Side-chain changes in a minibinder against thiosulfate sulfurtransferase PspE

The target is the thiosulfate sulfurtransferase PspE from Bacteroidota, possibly a single domain of it: MQRLFLSLLFLMSVMTLRAQVYDLEPGIFLQMIEANPHAQVLDLRDPLEFEYRHIPGAVNIQPASVYFLEEVRNQLSASDTLYIYCRMGKSTKEVTQLLLDNGYRVIFNLRGGSVAWDAHLDKERRRKKR

The starting design was an 84-residue minibinder: QLSPALFMFATLAKAGSLTKDSVIQIMLIFQPQQNGQNYQGYEDEREEFEELEEEFEDMSLDELVKYFAEQYPEFKELADEYLQ

The two are predicted to dock like this:
Amino acid sequence: MQRLFLSLLFLMSVMTLRAQVYDLEPGIFLQMIEANPHAQVLDLRDPLEFEYRHIPGAVNIQPASVYFLEEVRNQLSASDTLYIYCRMGKSTKEVTQLLLDNGYRVIFNLRGGSVAWDAHLDKERRRKKR
Amino acid sequence: QLSPALFMFATLAKAGSLTKDSVIQIMLIFQPQQNGQNYQGYEDEREEFEELEEEFEDMSLDELVKYFAEQYPEFKELADEYLQ
């Protein structure tokens, strides 16, 4: 009886969709956010970079803060998709693993970070001018 | 829970923002799930992305959406709504 109940709980947890991080090309990442004005966007960069320029509506929370998880949980829901970016796109692996371990099941990461995003926008502006 | 690929397609189609590149990205996310595999998200995917861009270079967006929906019935209803 107790063994059957525990087996059902285990089966239910195994059938849950696996939490994952999906790297999106800069143009597609931005299209997803623009298509959903309620998109939850987490900016992991330092505050000076954020103040200079950031994705509209993004929340800036520093990973080095001892209160990082508390701030994320207070401002960003684990029940919804999370859009995340840093400067270079490589420093997000440790942060995304932390978020996956704490209930954030679907994370879209900006491939190449805000640097790749800026390069993409510059390339598109030059192509359209000529 | 919608799969990430279905969520992306529905989101961009509803907003009128689908592009050939976004459909290709959705294909790359969905194909491993069809084979019971996890999405990888590595440099090999970037090369595969560029190969698919070249493969579909002569298709219109609408042709690509139709092709994609024929390959993956899960997207047929969303694609039909987009194409009407």
């Amino acid at each position: 009886m107790q063994r059957l109940f525990l087996s059902l709980l285990f089966l239910m947890s195994v059938m849950t969709l696996r939490a994952q991080v999906y790297d999106l090309e800069p143009g597609i990442f931005l299209q997803m956010i623009e298509a959903n004005p309620h998109a939850q966007v987490l900016d992991l960069r330092d505050p000076l970079e954020f103040e200079y320029r950031h994705i509209p509506g993004a929340v800036n929370i520093q990973p080095a803060s001892v209160y990082f998880l508390e701030e994320v949980r207070n401002q960003l829901s684990a029940s919804d998709t999370l859009y995340i970016y840093c400067r270079m796109g490589k420093s997000t692996k440790e942060v995304t693993q932390l978020l996956l371990d704490n209930g954030y099941r679907v994370i879209f990461n900006l491939r190449g970070g805000s640097v790749a995003w800026d390069a993409h926008l510059d390339k598109e502006r030059r192509r359209k001018k000529r | 829970q919608l799969s990430p690929a279905l969520f992306m397609f529905a989101t961009l189609a509803k907003a009128g923002s689908l592009t050939k590149d976004s459909v290709i990205q959705i294909m790359l996310i969905f194909q491993p799930q069809q084979n019971g595999q996890n999405y990888q998200g590595y440099e090999d995917e970037r090369e595969e992305f560029e190969e698919l861009e070249e493969e579909f270079e002569d298709m219109s967006l609408d042709e690509l959406v139709k092709y994609f929906a024929e390959q993956y019935p899960e997207f047929k209803e969303l694609a039909d709504e987009y194409l009407q």

The site included the target's strand residues Tyr22, Leu24 and Phe108 and a helix bearing Ile28, Gln31, Met32 and Ala35. The binder's first helix lay across this largely nonpolar surface, with Gln25, Ile29 and Phe49 from its other helices alongside. Binder Asn38 and Tyr39, in a loop, met target Arg18 and Tyr22 respectively, and binder Glu45 formed a salt bridge with target Arg111.

Every structure and effect described here was predicted, and none was measured. Each variant carried three binder mutations and was compared with the reference, the best design up to that point. Mutations were kept only when their variant became the reference.

1. Changing glutamine 1 to glutamate, phenylalanine 7 to asparagine and tyrosine 39 to asparagine was computed to be unfavorable. Binder Phe7 had rested against target Met32 and Phe108, whereas Asn7 only grazed target Thr81. Binder Asn39 gave up the contact with target Tyr22, and the binder shifted. Small amides probably could not cover the surface that the rings had buried.

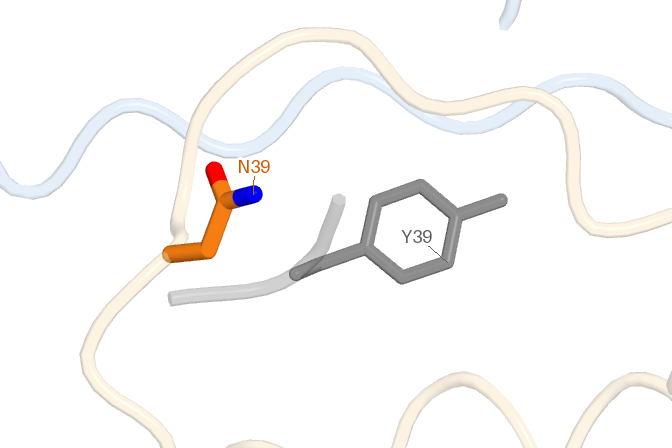
Tyrosine 39 to asparagine, with the old binder laid onto the new pose, the old side chain gray and the new orange; target residues, blue in close-ups, are too distant to be drawn. Each close-up shows one of several predicted models, with close polar atoms joined by dashes; a bond that most other predictions lack is treated as absent in the text.

2. With alanine 15 to glutamate, tyrosine 42 to alanine and phenylalanine 49 to proline, the modelled interface deteriorated. Binder Glu15 still reached target Ala35, but Pro49 lost the phenylalanine's contact with target Ile28, and the binder moved. Proline lacks a backbone amide hydrogen, so it may also have disturbed the third helix.

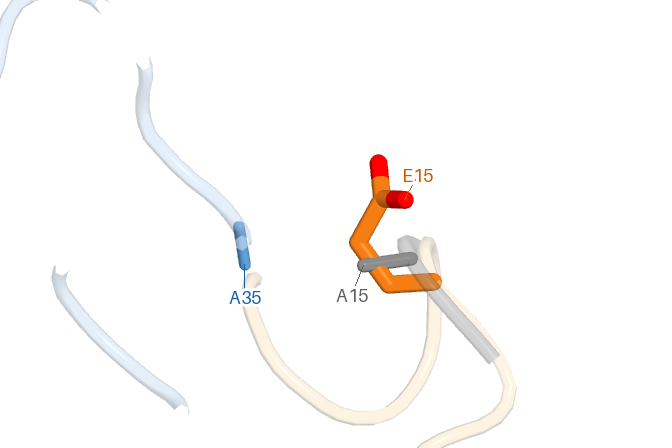
Alanine 15 to glutamate, beside target Ala35.

3. The combination of glutamine 40 to serine, tyrosine 42 to serine and glutamate 45 to valine was predicted to strengthen binding, and it became the reference. None of the new side chains held a lasting contact, and the salt bridge from binder Glu45 to target Arg111 disappeared. Binder Arg46 now leaned against that arginine. These contacts do not readily explain the gain, but the original salt bridge was evidently dispensable.

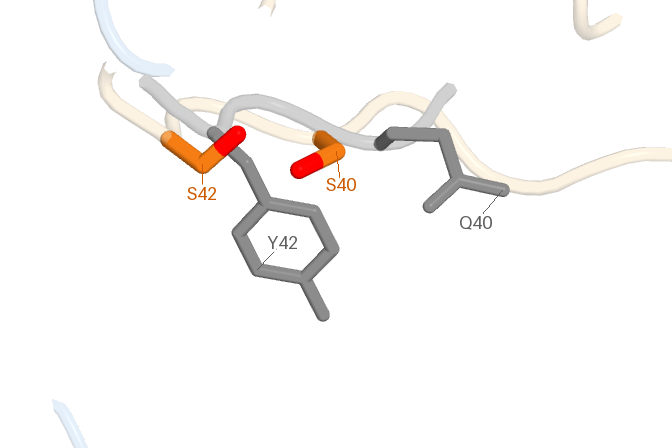
Tyrosine 42 to serine and glutamine 40 to serine, with no target residue near enough to draw.

4. The calculation strongly disfavored glutamine 1 to tryptophan, glutamine 25 to histidine and glutamine 37 to valine. Binder Gln25 had touched target Leu24 and Ile28 while hydrogen bonding to the backbone of target Glu25. Binder His25 kept only Ile28, perhaps because a ring cannot follow the flexible amide's path. Binder Trp1 reached target Val106, but Pro4 lost that same partner as the binder shifted.

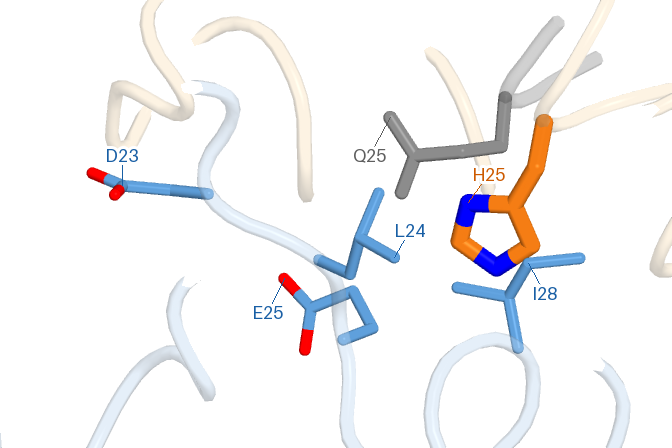
Glutamine 25 to histidine, with target Asp23, Leu24, Glu25 and Ile28.

5. Together, glutamine 1 to isoleucine, proline 4 to methionine and serine 17 to threonine were predicted to be very harmful. The binder could no longer be placed reliably. In the reference, binder Pro4 had nestled among target Tyr22, Val106 and Phe108, while the other two positions made little or no contact. The loss of its compact ring is therefore the likeliest cause.

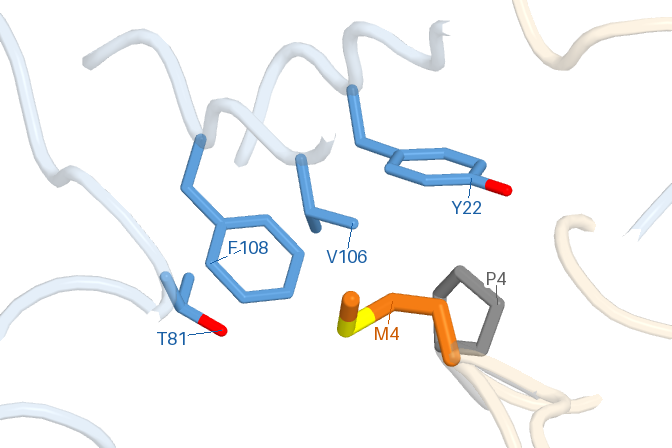
Proline 4 to methionine, with target Tyr22, Thr81, Val106 and Phe108.

6. Mutating phenylalanine 7 to glutamate, asparagine 38 to aspartate and glycine 41 to glutamate was predicted to weaken binding. Binder Glu7 made a hydrogen bond to target Thr81 but left Met32 and Phe108, and binder Asp38 lost the asparagine's hydrogen bond to target Arg18. The new polar contact was apparently a poor exchange for an aromatic ring on a nonpolar patch.

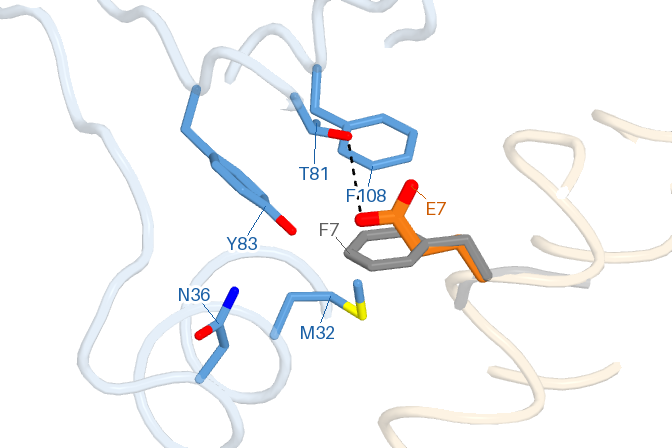
Phenylalanine 7 to glutamate, with target Met32, Asn36, Thr81, Tyr83 and Phe108.

7. Proline 4 to glutamate, isoleucine 29 to arginine and glycine 36 to aspartate were computed to be highly unfavorable as a set. No dependable binding arrangement emerged. Binder Pro4 and Ile29 had both lain against target Tyr22, so the variant put charges where nonpolar side chains had met this ring. The cost of stripping water from those charges may have contributed.

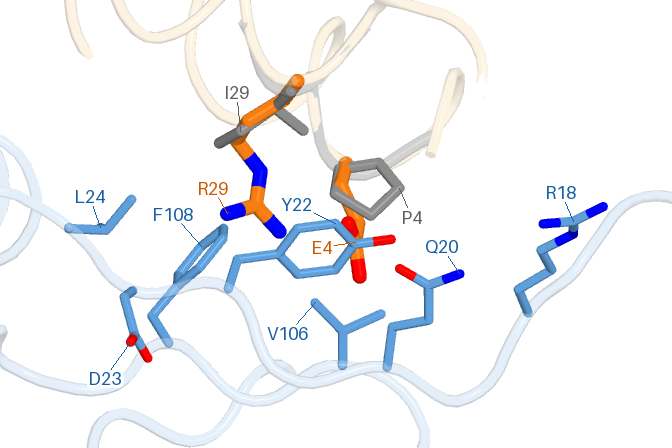
Proline 4 to glutamate and isoleucine 29 to arginine, laid onto the earlier pose, near target Tyr22, Leu24, Val106 and Phe108.

8. After proline 4 to leucine, leucine 12 to proline and arginine 46 to methionine, the modelled interface deteriorated sharply. The binder's placement was too uncertain to read new contacts. Binder Leu12 had covered target Gln31 and Met32, and a proline there could kink the first helix. Methionine also could not reproduce the salt bridge from binder Arg46 to target Glu25, leaving several plausible causes.

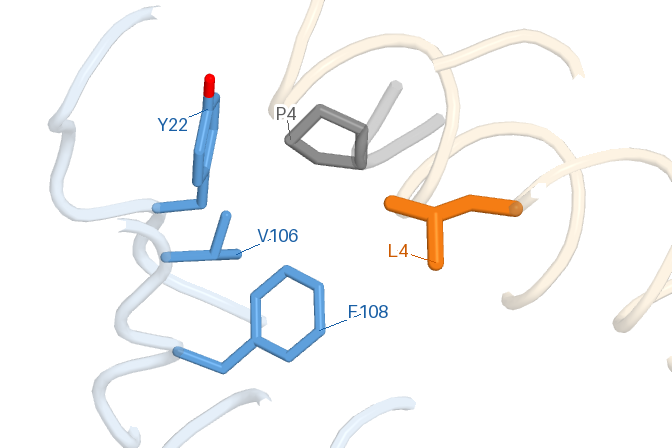
Proline 4 to leucine, laid onto the earlier pose, with target Tyr22, Val106 and Phe108.

9. A variant with alanine 15 to serine, isoleucine 29 to valine and arginine 46 to glutamate was predicted to weaken binding greatly. Binder Ser15 and Val29 kept their target partners, Ala35 and Tyr22. Binder Glu46, however, engaged neither target Glu25 nor Arg111, and the binder moved. Reversing the charge may have turned attraction to target Glu25 into repulsion.

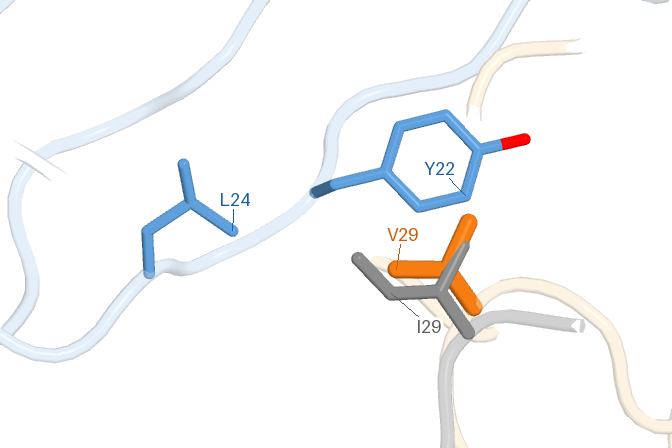
Isoleucine 29 to valine, with target Tyr22 and Leu24.

10. The calculation favored glutamine 1 to proline, aspartate 44 to lysine and arginine 46 to histidine, making this variant the reference. Binder Arg46 had paired with target Glu25 at the price of sitting beside the positive target Arg111. Binder His46 hydrogen bonded to both and still lay against Arg111. A largely neutral ring that both donates and accepts hydrogen bonds plausibly suited this mixed-charge spot. Binder Pro1 and Lys44 stayed clear of the target, though indirect contributions remain possible.

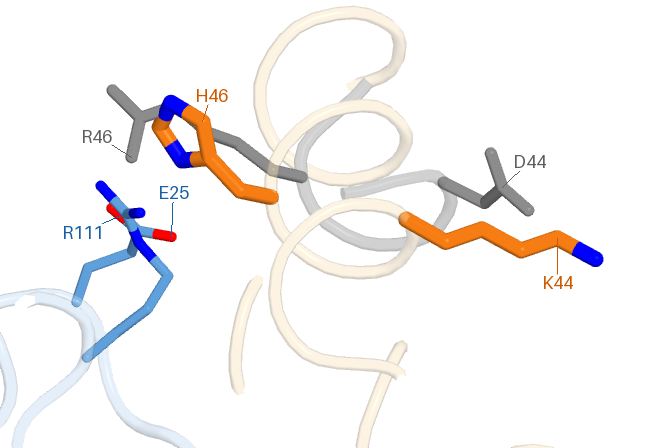
Arginine 46 to histidine and aspartate 44 to lysine, with target Glu25 and Arg111.

11. Serine 3 to arginine, phenylalanine 7 to leucine and serine 17 to asparagine were jointly predicted to be harmful. Binder Arg3 found no partner, and Asn17 merely brushed the target helix. Binder Leu7 lost target Met32 and Phe108 as the binder shifted. Since leucine is itself nonpolar, the result suggests that the ring's size and flat shape mattered too.

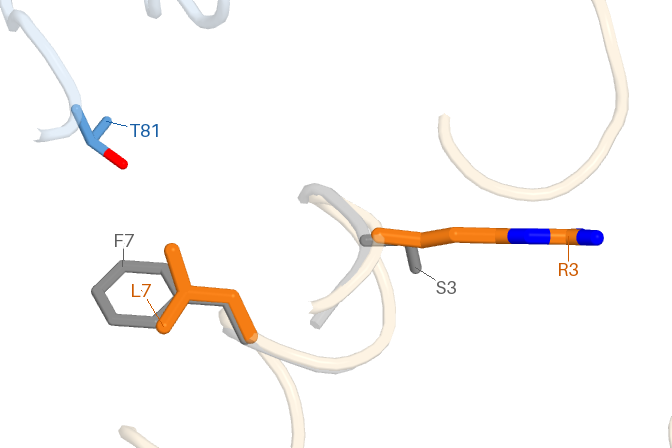
Phenylalanine 7 to leucine and serine 3 to arginine, with the old binder laid onto the new pose, near target Thr81.

12. The modelled interface deteriorated with glutamine 37 to threonine, tyrosine 39 to asparagine and glutamate 43 to phenylalanine. In the current reference, binder Tyr39 sat among target Val21, Asp23, Thr92, Lys93 and Asn109 and hydrogen bonded to Thr92. Binder Asn39 kept none of this, probably being too short. The other two positions were out of contact before and after.

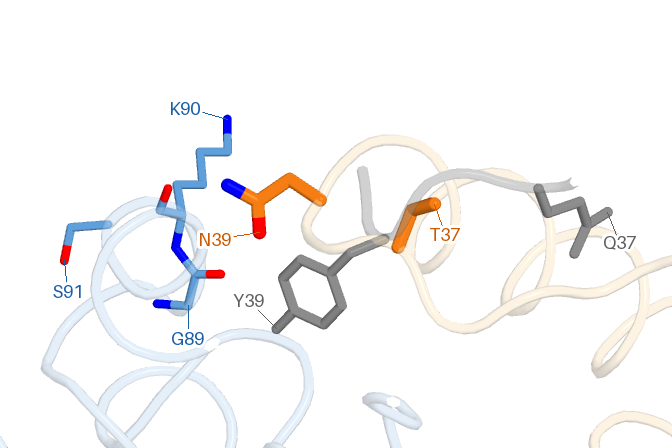
Tyrosine 39 to asparagine and glutamine 37 to threonine, with the old binder laid onto the new pose, near target Gly89, Lys90 and Ser91.

13. Introducing leucine 2 to histidine, proline 4 to glutamate and aspartate 21 to asparagine was computed to be unfavorable. Binder Glu4 hydrogen bonded to target Tyr22 and still touched Val106, but lost Phe108 in a shifted complex. Unlike in variant 7, the binder could be placed, so glutamate here did not by itself rule out a modelled complex. It nevertheless seemed a poorer fit than proline.

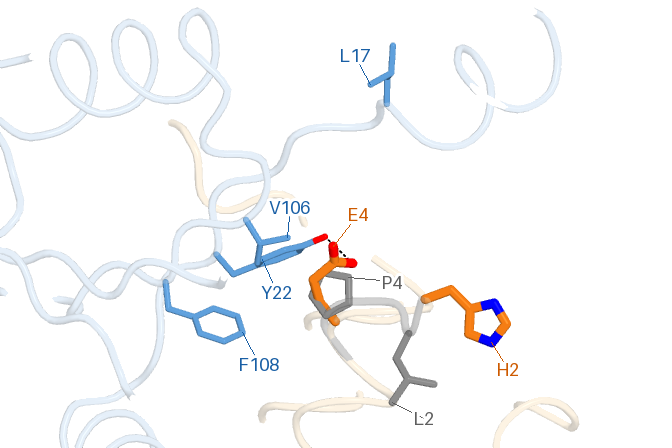
Proline 4 to glutamate and leucine 2 to histidine, with target Leu17, Tyr22, Val106 and Phe108.

14. Proline 4 to phenylalanine, leucine 12 to histidine and tyrosine 39 to lysine were predicted to weaken binding severely. The model gave no trustworthy placement. All three binder positions had held the target: Pro4 at the strands, Leu12 at the helix and Tyr39 beside Thr92. Excess bulk, added polarity or a positive charge near target Lys93 could each have been responsible.

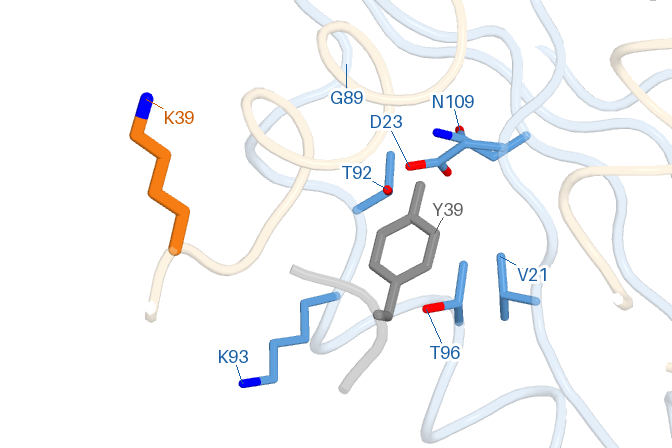
Tyrosine 39 to lysine, laid onto the earlier pose, among target residues including Val21, Asp23, Thr92, Lys93 and Asn109.

15. Combining alanine 15 to glutamine, tyrosine 39 to tryptophan and phenylalanine 49 to alanine was heavily disfavored by the calculation. Binder Gln15 stayed against target Ala35. Binder Trp39 touched target Val21, Thr96 and Asn109 but lost Asp23, Lys93 and the hydrogen bond to Thr92, which may need tyrosine's hydroxyl. Binder Ala49 no longer reached target Glu25 or Ile28, and the binder settled in an altered position.

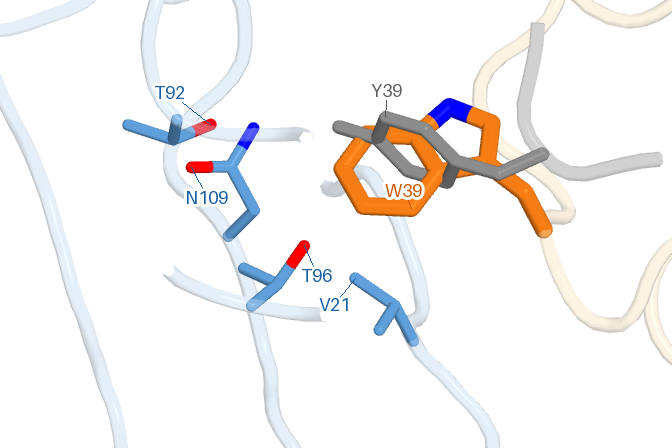
Tyrosine 39 to tryptophan, with the old binder laid onto the new pose, near target Val21, Thr92, Thr96 and Asn109.

16. The mutations isoleucine 29 to valine, serine 40 to tyrosine and histidine 46 to aspartate were predicted to be harmful. Binder Val29 retained target Tyr22, and Tyr40 gained target Val21 and Lys93. Binder Asp46 formed a salt bridge with target Arg111 but sat near the negative Glu25, mirroring the earlier arginine's conflict. That repulsion may explain why binder Phe49 came away from the target and Gln25 lost its hydrogen bond to the target Glu25 backbone.

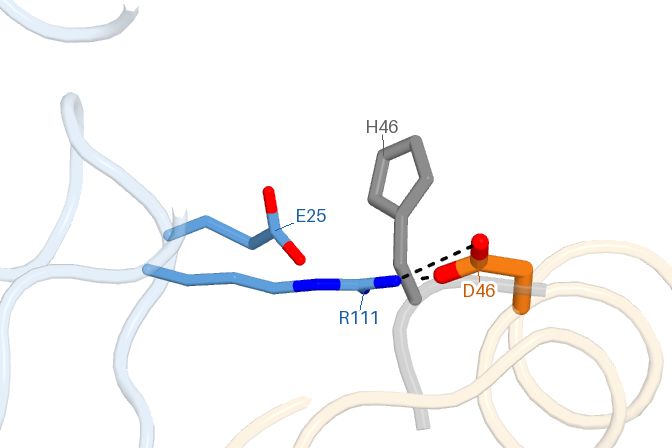
Histidine 46 to aspartate, with target Glu25 and Arg111.

17. With serine 40 to aspartate, serine 42 to aspartate and histidine 46 to glutamate, the modelled interface deteriorated markedly. Binder Ser42, which in this reference hydrogen bonded to target Asp23, gave way to a salt bridge with target Arg111. Binder Glu46 lost the histidine's partners, and Phe49 disengaged as the binder shifted. The added acids were probably repelled by target Asp23 and Glu25.

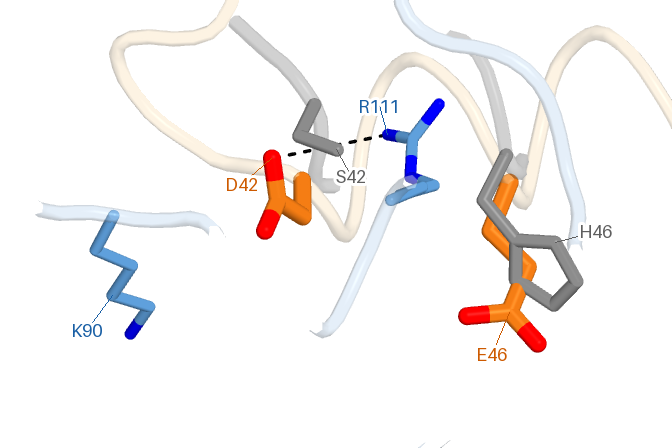
Serine 42 to aspartate and histidine 46 to glutamate, with the old binder laid onto the new pose, near target Lys90 and Arg111.

18. Changing isoleucine 29 to lysine, glutamine 34 to glutamate and phenylalanine 49 to leucine was computed to be very unfavorable. The binder adopted a different pose, with Lys29 away from target Tyr22 and Leu49 just skimming target Leu8 instead of lying on Glu25 and Ile28. Altering two nonpolar supports at once may have dislodged it.

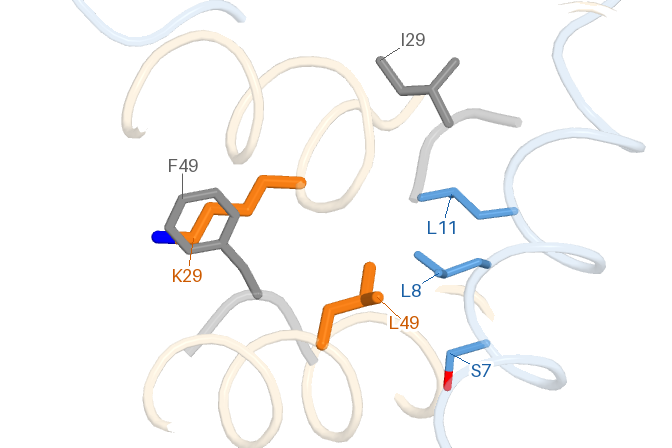
Phenylalanine 49 to leucine and isoleucine 29 to lysine, with the old binder laid onto the new pose, near target Ser7, Leu8 and Leu11.

The best design overall was variant 10: PLSPALFMFATLAKAGSLTKDSVIQIMLIFQPQQNGQNYSGSEKVHEEFEELEEEFEDMSLDELVKYFAEQYPEFKELADEYLQ

It carried Ser40, Ser42 and Val45 from variant 3, plus Pro1, Lys44 and His46. It was computed to be far more favorable than the start, and its interface was modelled with confidence.

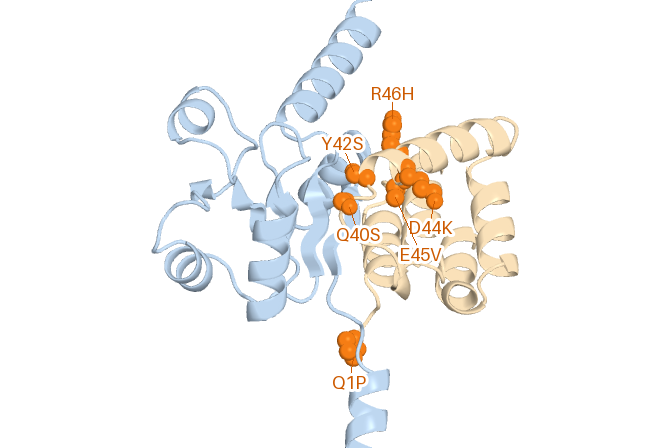
The final complex, with the target pale blue, the binder pale orange and side chains that differ from the start as orange spheres.

For this target, the predictions favor a close nonpolar fit with well-placed, uncharged hydrogen bonders beside it, although no mutation was tested alone. The binder's first helix does best with compact Pro4 against target Tyr22, Val106 and Phe108, aromatic Phe7 against Met32 and Phe108, and Leu12 against Gln31 and Met32. Binder Met8 and Thr11, never varied, and Ala15 complete that face. Elsewhere, the models prefer nonpolar Ile29 on target Tyr22 and a large ring, Phe49, on target Ile28.

Among polar contacts, the predictions favor binder Gln25 bonding to the backbone of target Asp23 and Glu25, Tyr39 reaching target Thr92, small Ser42 beside target Asp23, and His46 bridging target Glu25 and Arg111. They argue against replacing binder Pro4 or the rings at 7, 39 and 49, adding prolines within helices, charging nonpolar positions, or placing acids at 42 and 46, where a salt bridge to target Arg111 never came with a predicted gain.